Mutating a minibinder against a Pseudomonas thioesterase

The target is a thioesterase from Pseudomonas: MRACSGGGGGSVNLLVRLFWLALRVWCGAPRDVHAVSRLHFRVWPHDLGWRDHLPNYRFMSFFELGRFDFWHASRLPFRRLYRTRLIAAQDVVYLRPIPPLARFSCSTRLLGWDEKYCYFAHEVRCGETLMAVGLVKEVFLRGGRVVSPPQVLQLPAQNVPVMQQWQRLQDELKTLC

The starting binder, our first baseline: DDDDDDEYDRLRLMRFRDAQGNPIGVAVDRDPDHPGRYNVRTLRGNDVYADLMTRRELRRLLRRLANQ

Modelled complex:
């Protein structure tokens, strides 16, 4: 049975995810948590909708694929350690529009982790030019319960300044509501 | 456009080597949303390249990789 993607949707479809799994397992070497995932794409006309540049909502899909590739390449036994990953927050800075037919890369890097979240940076580049930056934090779940990243990664917490700064911003945002 | 007996109706995995002997992995299938197009994923080192190709472009890529 062939899976259909809804033309112009913003999410990565199931077939793309299955092909990532097969290729990395079949041909690639495992990467540790410090390795950078790099995916290269081209802006196709069907990605544009009514615009002359890659729409902002498409970046989230590329980020998701980057994190999927990152975790798959790590070869962690994800079914035994956790069942689900959920995005707890994400933020994107759009620096330059990506024009039609441009090739771009999405790099995904694990910045650090605390007792609840893993923090990712995403960089979108055309050549060496930075086009967008994303920040995402994820939570691991198993059986409806949070599983701490040190348990999943078998490494002690690794904190970097942006994690605290981002948490402070999120705390402030919640007081505005 | 294409007939019913396209070899890429199912996922095909292929392995090549570059001139330095490094492995290159290629995964290909037909794109259900773009008839006559093929989803081509290439793994070179740590980098994955996602392309949407015509049959002619795909044949040229595979021939080039086979001749390295």
């Amino acid at each position: 049975m062939r899976a259909c993607s809804g033309g112009g949707g913003g999410s990565v479809n199931l077939l793309v995810r299955l092909f990532w799994l097969a290729l990395r397992v079949w041909c690639g070497a495992p990467r540790d948590v410090h390795a950078v995932s790099r995916l290269h794409f081209r802006v196709w006309p069907h990605d544009l909708g009514w615009r002359d540049h890659l729409p902002n909502y498409r970046f989230m899909s590329f980020f998701e694929l980057g994190r999927f590739d990152f975790w798959h390449a790590s070869r962690l036994p994800f079914r035994r350690l956790y069942r689900t990953r959920l995005i707890a927050a994400q933020d994107v800075v759009y620096l330059r529009p990506i024009p039609p037919l441009a090739r771009f890369s999405c790099s995904t890097r694990l910045l650090g982790w605390d007792e609840k979240y893993c923090y990712f940076a995403h960089e979108v580049r055309c050549g060496e030019t930075l086009m967008a930056v994303g920040l995402v934090k994820e939570v691991f779940l198993r059986g409806g319960r949070v599983v701490s990243p040190p348990q999943v990664l078998q490494l002690p917490a690794q904190n970097v300044p942006v994690m605290q700064q981002w948490q402070r911003l999120q705390d402030e945002l919640k007081t505005l509501c | 456009d294409d007939d019913d007996d396209d070899e890429y109706d199912r996922l095909r995995l292929m392995r090549f080597r570059d001139a330095q002997g490094n492995p290159i992995g290629v995964a290909v299938d037909r794109d259900p949303d773009h008839p006559g197009r093929y989803n081509v994923r290439t793994l070179r080192g740590n980098d994955v390249y996602a392309d949407l190709m015509t049959r002619r472009e795909l044949r040229r890529l595979l021939r080039r990789l086979a001749n390295q």

Every structure and change in binding here comes from computation, not measurement.

Problem 1. What happens with phenylalanine in place of the binder's His34, Arg37 and Ala50, and valine in place of Leu43?

Solution. The mutant is predicted to stabilize the complex and becomes the baseline. Strand residue Phe50 keeps alanine's backbone hydrogen bond to target His40 and extends its packing from Phe41 to Trp20 and Leu39, plausibly filling a hydrophobic patch. Phe34 loses a hydrogen bond to target His46 but touches Arg2, Val43 keeps leucine's partners, and position 37 makes no lasting contact. No single mutation can take the credit.

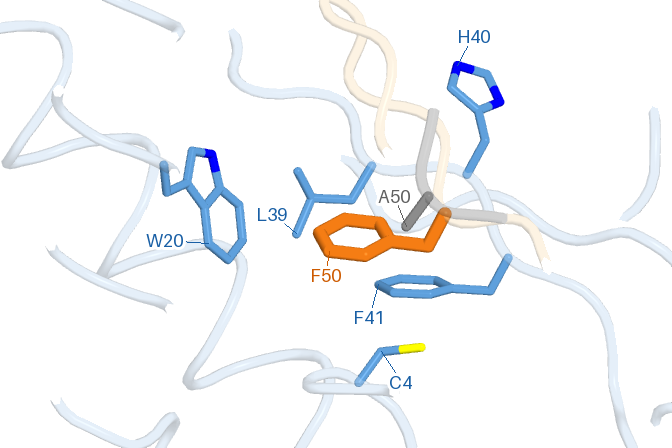
Phenylalanine in place of Ala50, near Trp20, Leu39 and Phe41, with the old side chain gray, the new orange and target residues blue. Here and below, any dashes link polar atoms that lie close in one sampled model; the description keeps to bonds found in a majority of the models.

Problem 2. How does methionine fare in place of the binder's Leu13?

Solution. Computed binding is essentially unchanged, so the baseline stays. Leucine, on the first strand, lies against target Trp26; methionine also reaches Ala22 and Leu23. Either flexible hydrophobic side chain seems to suit this helical surface.

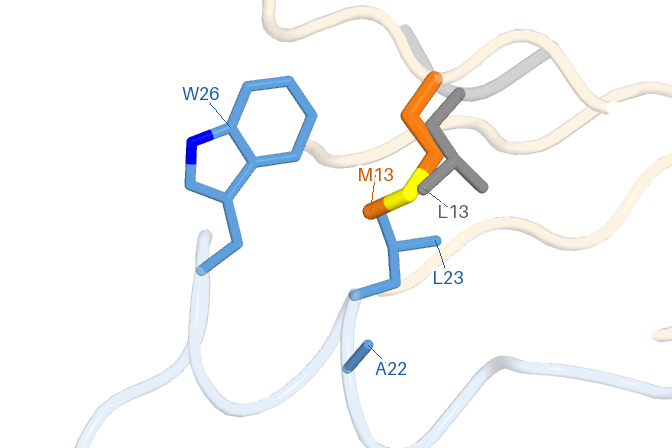
Methionine in place of Leu13, with target Ala22, Leu23 and Trp26.

Problem 3. What does leucine do in place of the binder's Phe50?

Solution. Computed binding goes down, and Phe50 stays. Leucine meets the same target residues, Trp20, Leu39 and Phe41, while binder Asn46 stops packing against target Arg31. A flat ring may fit these largely aromatic neighbors better.

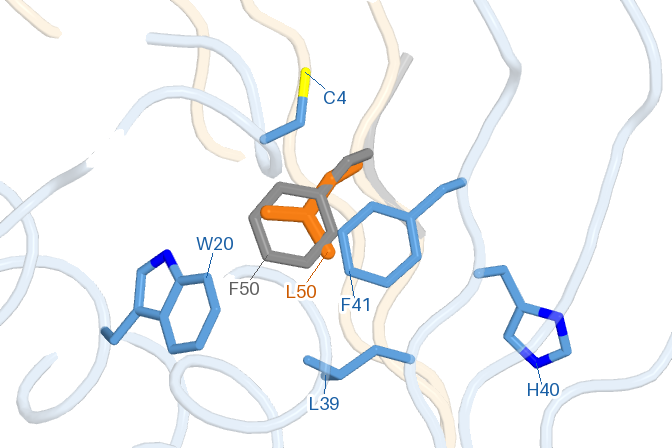
Leucine in place of Phe50, with target Trp20, Leu39 and Phe41.

Problem 4. What if the binder has phenylalanine in place of Leu13 and tyrosine in place of Phe50?

Solution. The pair is computed to be strongly unfavorable and is dropped. Phe13 adds target Phe19, Ala22 and Leu23 to Trp26, and Tyr50 adds Leu65, though binder Asn46 again loses its packing on target Arg31. The wider contacts do not explain the result; crowding or a buried hydroxyl might.

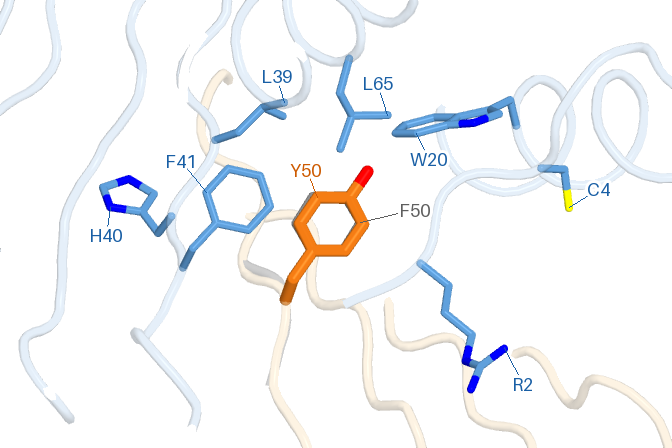
Tyrosine in place of Phe50, with target Trp20, Phe41 and Leu65.

Problem 5. What follows from arginine in place of the binder's Leu13, lysine in place of Arg15, valine in place of Ala27 and glutamate in place of Asp31?

Solution. These mutations are predicted to destabilize the complex greatly and are discarded. The binder shifts, and none of the new residues holds a contact. Leu13 and Arg15 had both rested on target Trp26, with Arg15 also hydrogen bonding to its backbone; the other two only grazed the target. Charge at hydrophobic position 13 is one plausible cause.

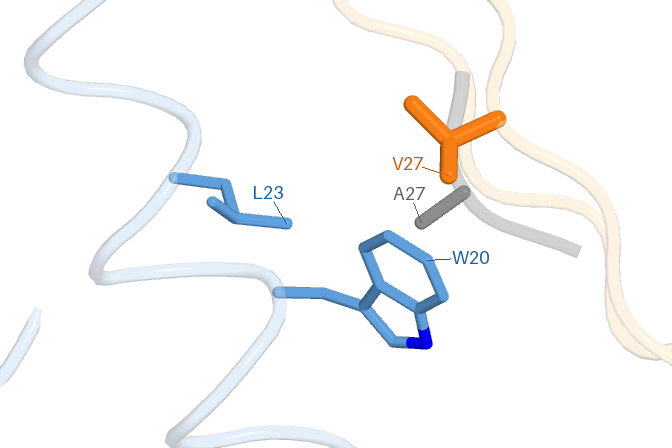
Valine in place of Ala27, with target Trp20 and Leu23.

Problem 6. What is the effect of tyrosine in place of the binder's Asp47?

Solution. Computed binding falls sharply, and the baseline stands. Aspartate, on the fourth strand, forms a salt bridge with target Arg38 and a hydrogen bond with His40. With tyrosine, no reliable binding arrangement emerges, suggesting that this site depends on a small, negatively charged partner.

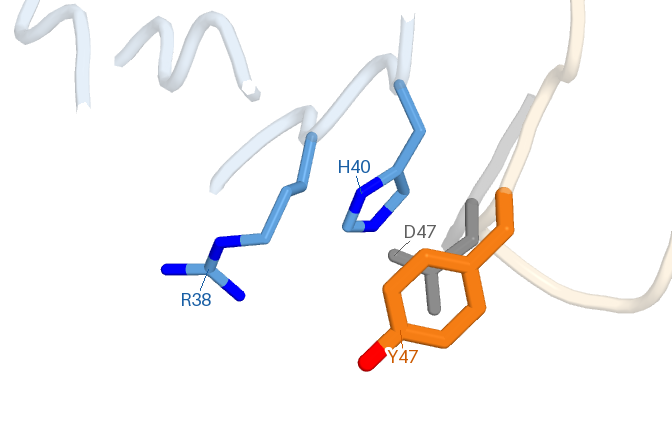
Tyrosine in place of Asp47, with target Arg38 and His40.

Problem 7. How does isoleucine perform in place of the binder's Arg41?

Solution. The mutation is computed to be favorable and joins the baseline. Arginine, on the third strand, hydrogen bonds to the backbone of target Met1. Isoleucine instead packs against target Leu23, as binder Ala27 now does too. A compact nonpolar group probably suits this greasy helix face better than a charge.

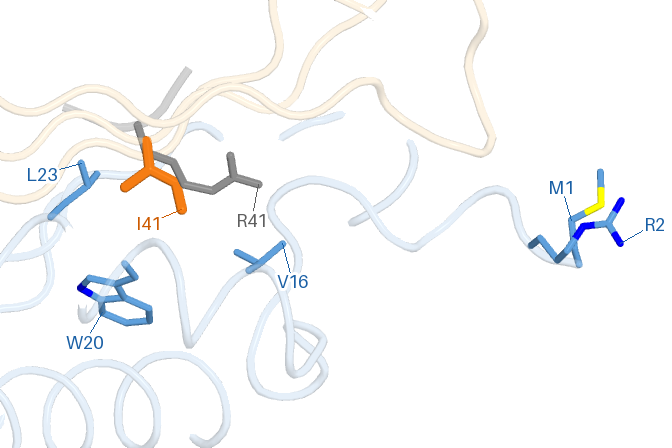
Isoleucine in place of Arg41, with target Met1, Trp20 and Leu23.

Problem 8. What comes of asparagine in place of the binder's Leu13 and lysine in place of Val26?

Solution. The mutant is strongly unfavorable in the prediction and is set aside. Leu13 touches target Phe19, Leu23 and Trp26 in this baseline, whereas polar Asn13 holds none of them. Position 26 only brushes the target either way. The binder moves and neighboring packing is lost, consistent with position 13 needing hydrophobic character.

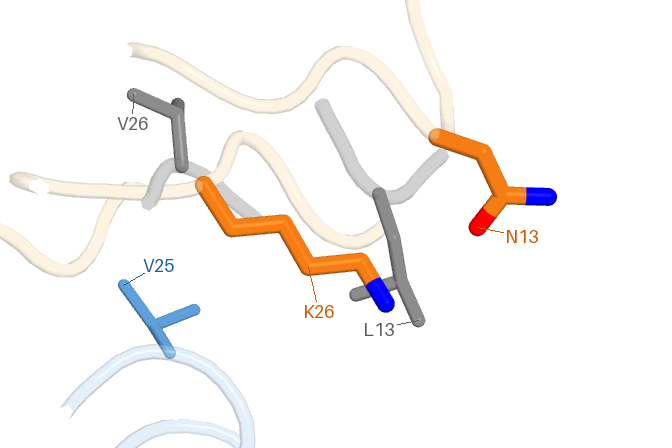
Asparagine in place of Leu13 and lysine in place of Val26, near target Val25, with the old binder laid onto the new pose.

Problem 9. What happens with tryptophan in place of the binder's Ile41 and Asp51, serine in place of Asn46 and methionine in place of Leu52?

Solution. Computed binding drops steeply, so none is kept. Trp41 hardly reaches target Leu23. Loop residue Ser46 retains backbone pairing with target Arg38 but loses asparagine's hydrogen bonds to Arg24 and Arg31. Trp51 trades the salt bridge with target Arg103 for packing, while Met52 preserves contact with Trp44. Several losses could contribute.

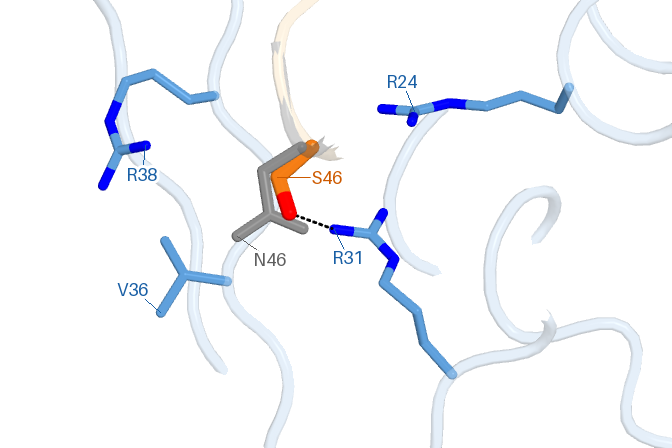
Serine in place of Asn46, with target Arg24, Arg31 and Arg38.

Problem 10. What do proline in place of the binder's Leu11 and tryptophan in place of Tyr49 do?

Solution. Computed binding goes up, and this mutant becomes the baseline. Each keeps its predecessor's target partner, Phe19 for Pro11 and His40 for Trp49. Binder Ala27 and Asp29 also settle against Phe19, and Arg15 against target Cys27. Proline may stiffen its loop and tryptophan may cover more of the histidine, but their effects cannot be separated.

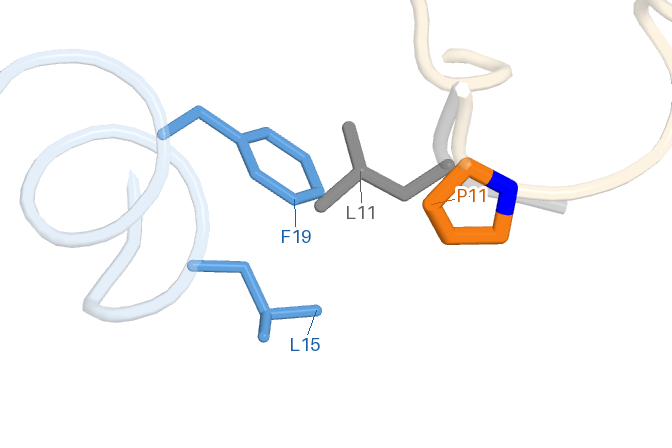
Proline in place of Leu11, with target Leu15 and Phe19.

Problem 11. How does aspartate fare in place of the binder's Asn46?

Solution. Predicted stability is about the same, and Asn46 stays. Aspartate keeps the backbone bonds to target Arg24 and Arg38, turns the hydrogen bond with Arg31 into a salt bridge and touches Val36. The cost of stripping water from the charge may offset the gain.

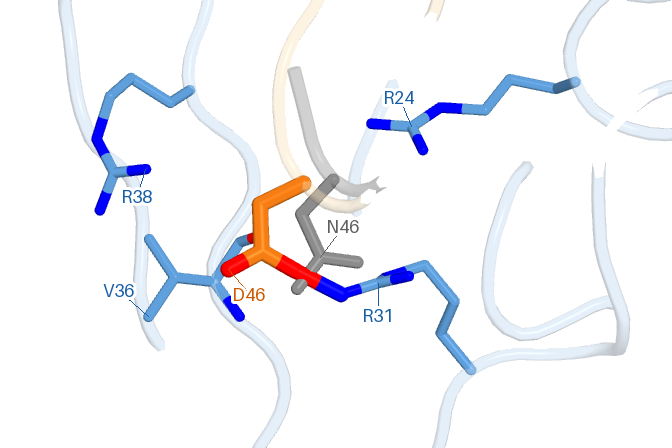
Aspartate in place of Asn46, with target Arg24, Arg31, Val36 and Arg38.

Problem 12. What if the binder has tryptophan in place of both Phe34 and Phe50?

Solution. The pair is predicted to destabilize the complex and is not retained. Loop residue Trp34 only skims the target, where Phe34 had no stable contact. Trp50 gains target Ala3, Val16 and Leu65 but leaves Leu39. Elsewhere some contacts form, while those of binder Arg15 with target Cys27 and binder Asp29 with target Phe19 disappear. The larger ring may reseat the binder less well.

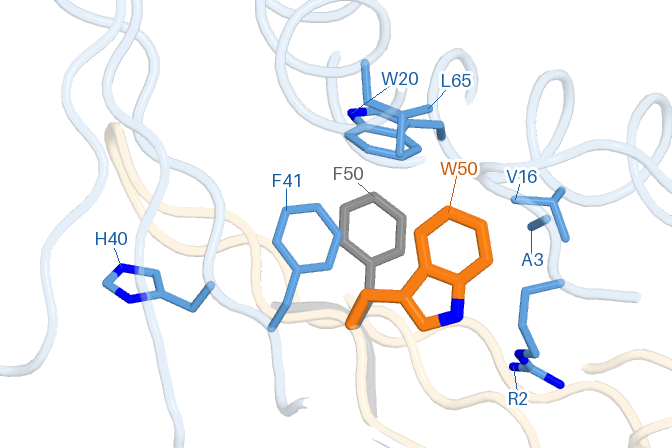
Tryptophan in place of Phe50, with target Val16, Trp20, Phe41 and Leu65.

Problem 13. What does isoleucine do in place of the binder's Phe50?

Solution. It is computed to be unfavorable, leaving the baseline intact. Isoleucine keeps all of phenylalanine's target partners, and small gains and losses elsewhere offer no clear explanation. As with leucine, an aliphatic side chain seems a poorer fit than the phenyl ring.

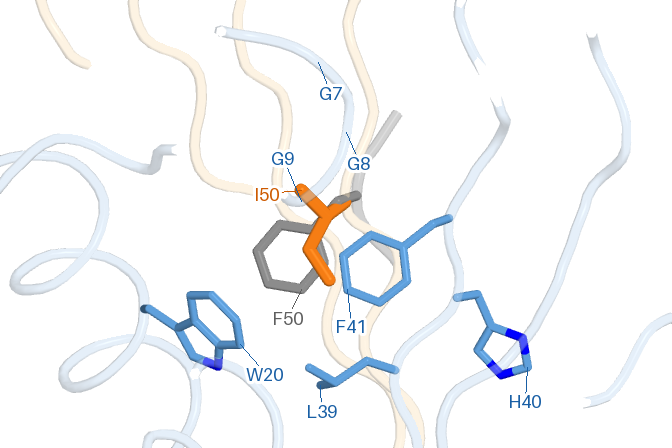
Isoleucine in place of Phe50, with target Trp20, Leu39 and Phe41.

Problem 14. What follows from glutamate in place of the binder's Pro11 and Asp51, glycine in place of Asn46 and lysine in place of Asp47?

Solution. A large destabilization is predicted, and the mutant is dropped. The binder adopts a different pose. Glu11 leaves target Phe19, Gly46 loses asparagine's hydrogen bonds, and the salt bridges to target Arg38 and Arg103 vanish. Lys47 keeps only His40, and Glu51 meets Arg42 instead. Repulsion between Lys47 and Arg38 may contribute.

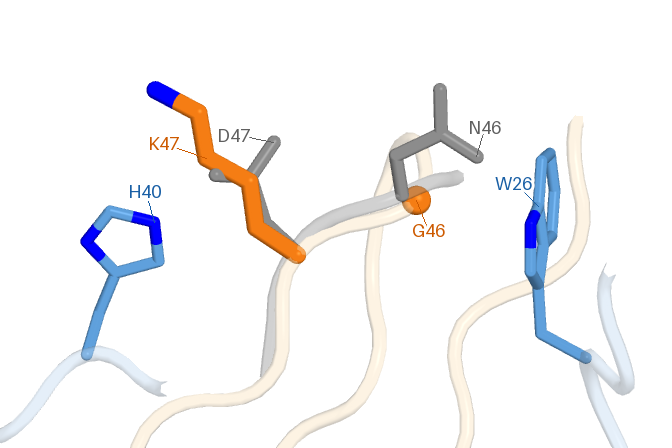
Glycine in place of Asn46 and lysine in place of Asp47, near target Trp26 and His40, with the old binder laid onto the new pose.

Problem 15. What comes of valine in place of the binder's Leu13, asparagine in place of Asp29, tyrosine in place of Phe34 and isoleucine in place of Asp51?

Solution. Computed binding goes far down, and the baseline holds. The shorter Val13 keeps target Phe19 but loses Leu23 and Trp26. Asn29 leaves Phe19, and Ile51 cannot form the salt bridge with target Arg103. Tyr34's new hydrogen bond to target His46 apparently does not compensate.

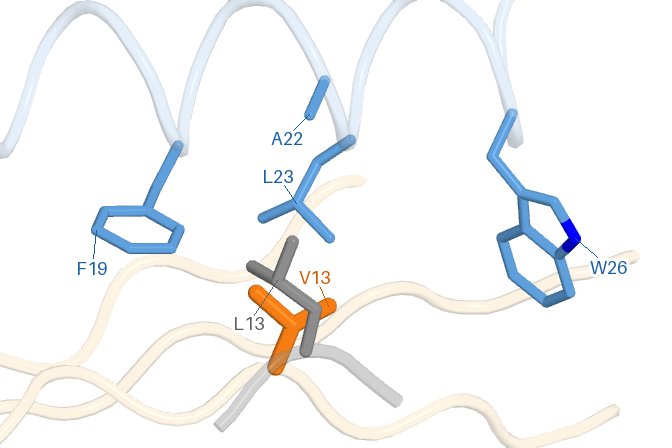
Valine in place of Leu13, with target Phe19, Leu23 and Trp26.

The best design is mutant 10, which carries the mutations from problems 1, 7 and 10 and is predicted to bind far better than the start: DDDDDDEYDRPRLMRFRDAQGNPIGVAVDRDPDFPGFYNVITVRGNDVWFDLMTRRELRRLLRRLANQ

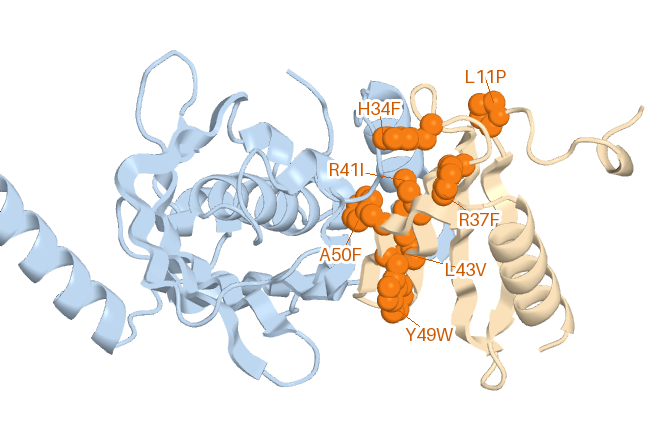
The final complex, with the target pale blue, the binder pale orange and side chains that differ from the start as orange spheres.

The predictions favor a binder whose strand pairs with the target backbone at Arg38 and His40. Along that strand they favor aspartate at 47 for target Arg38 and His40, and phenylalanine at 50 for Trp20, Leu39 and Phe41. Asparagine or aspartate at 46 suits target Arg31. Aspartate at 51 facing target Arg103, and tryptophan at 49 over His40, are supported only by combined mutations.

Against the target helix bearing Phe19, Leu23 and Trp26, the predictions favor nonpolar side chains: leucine or methionine at 13 and isoleucine at 41, with Pro11 and Val43 alongside. They disfavor tyrosine at 47 and leucine or isoleucine at 50. Less certainly, since other mutations came along, they argue against larger rings at 50 and polar, short or aromatic residues at 13. More contacts alone do not raise computed binding.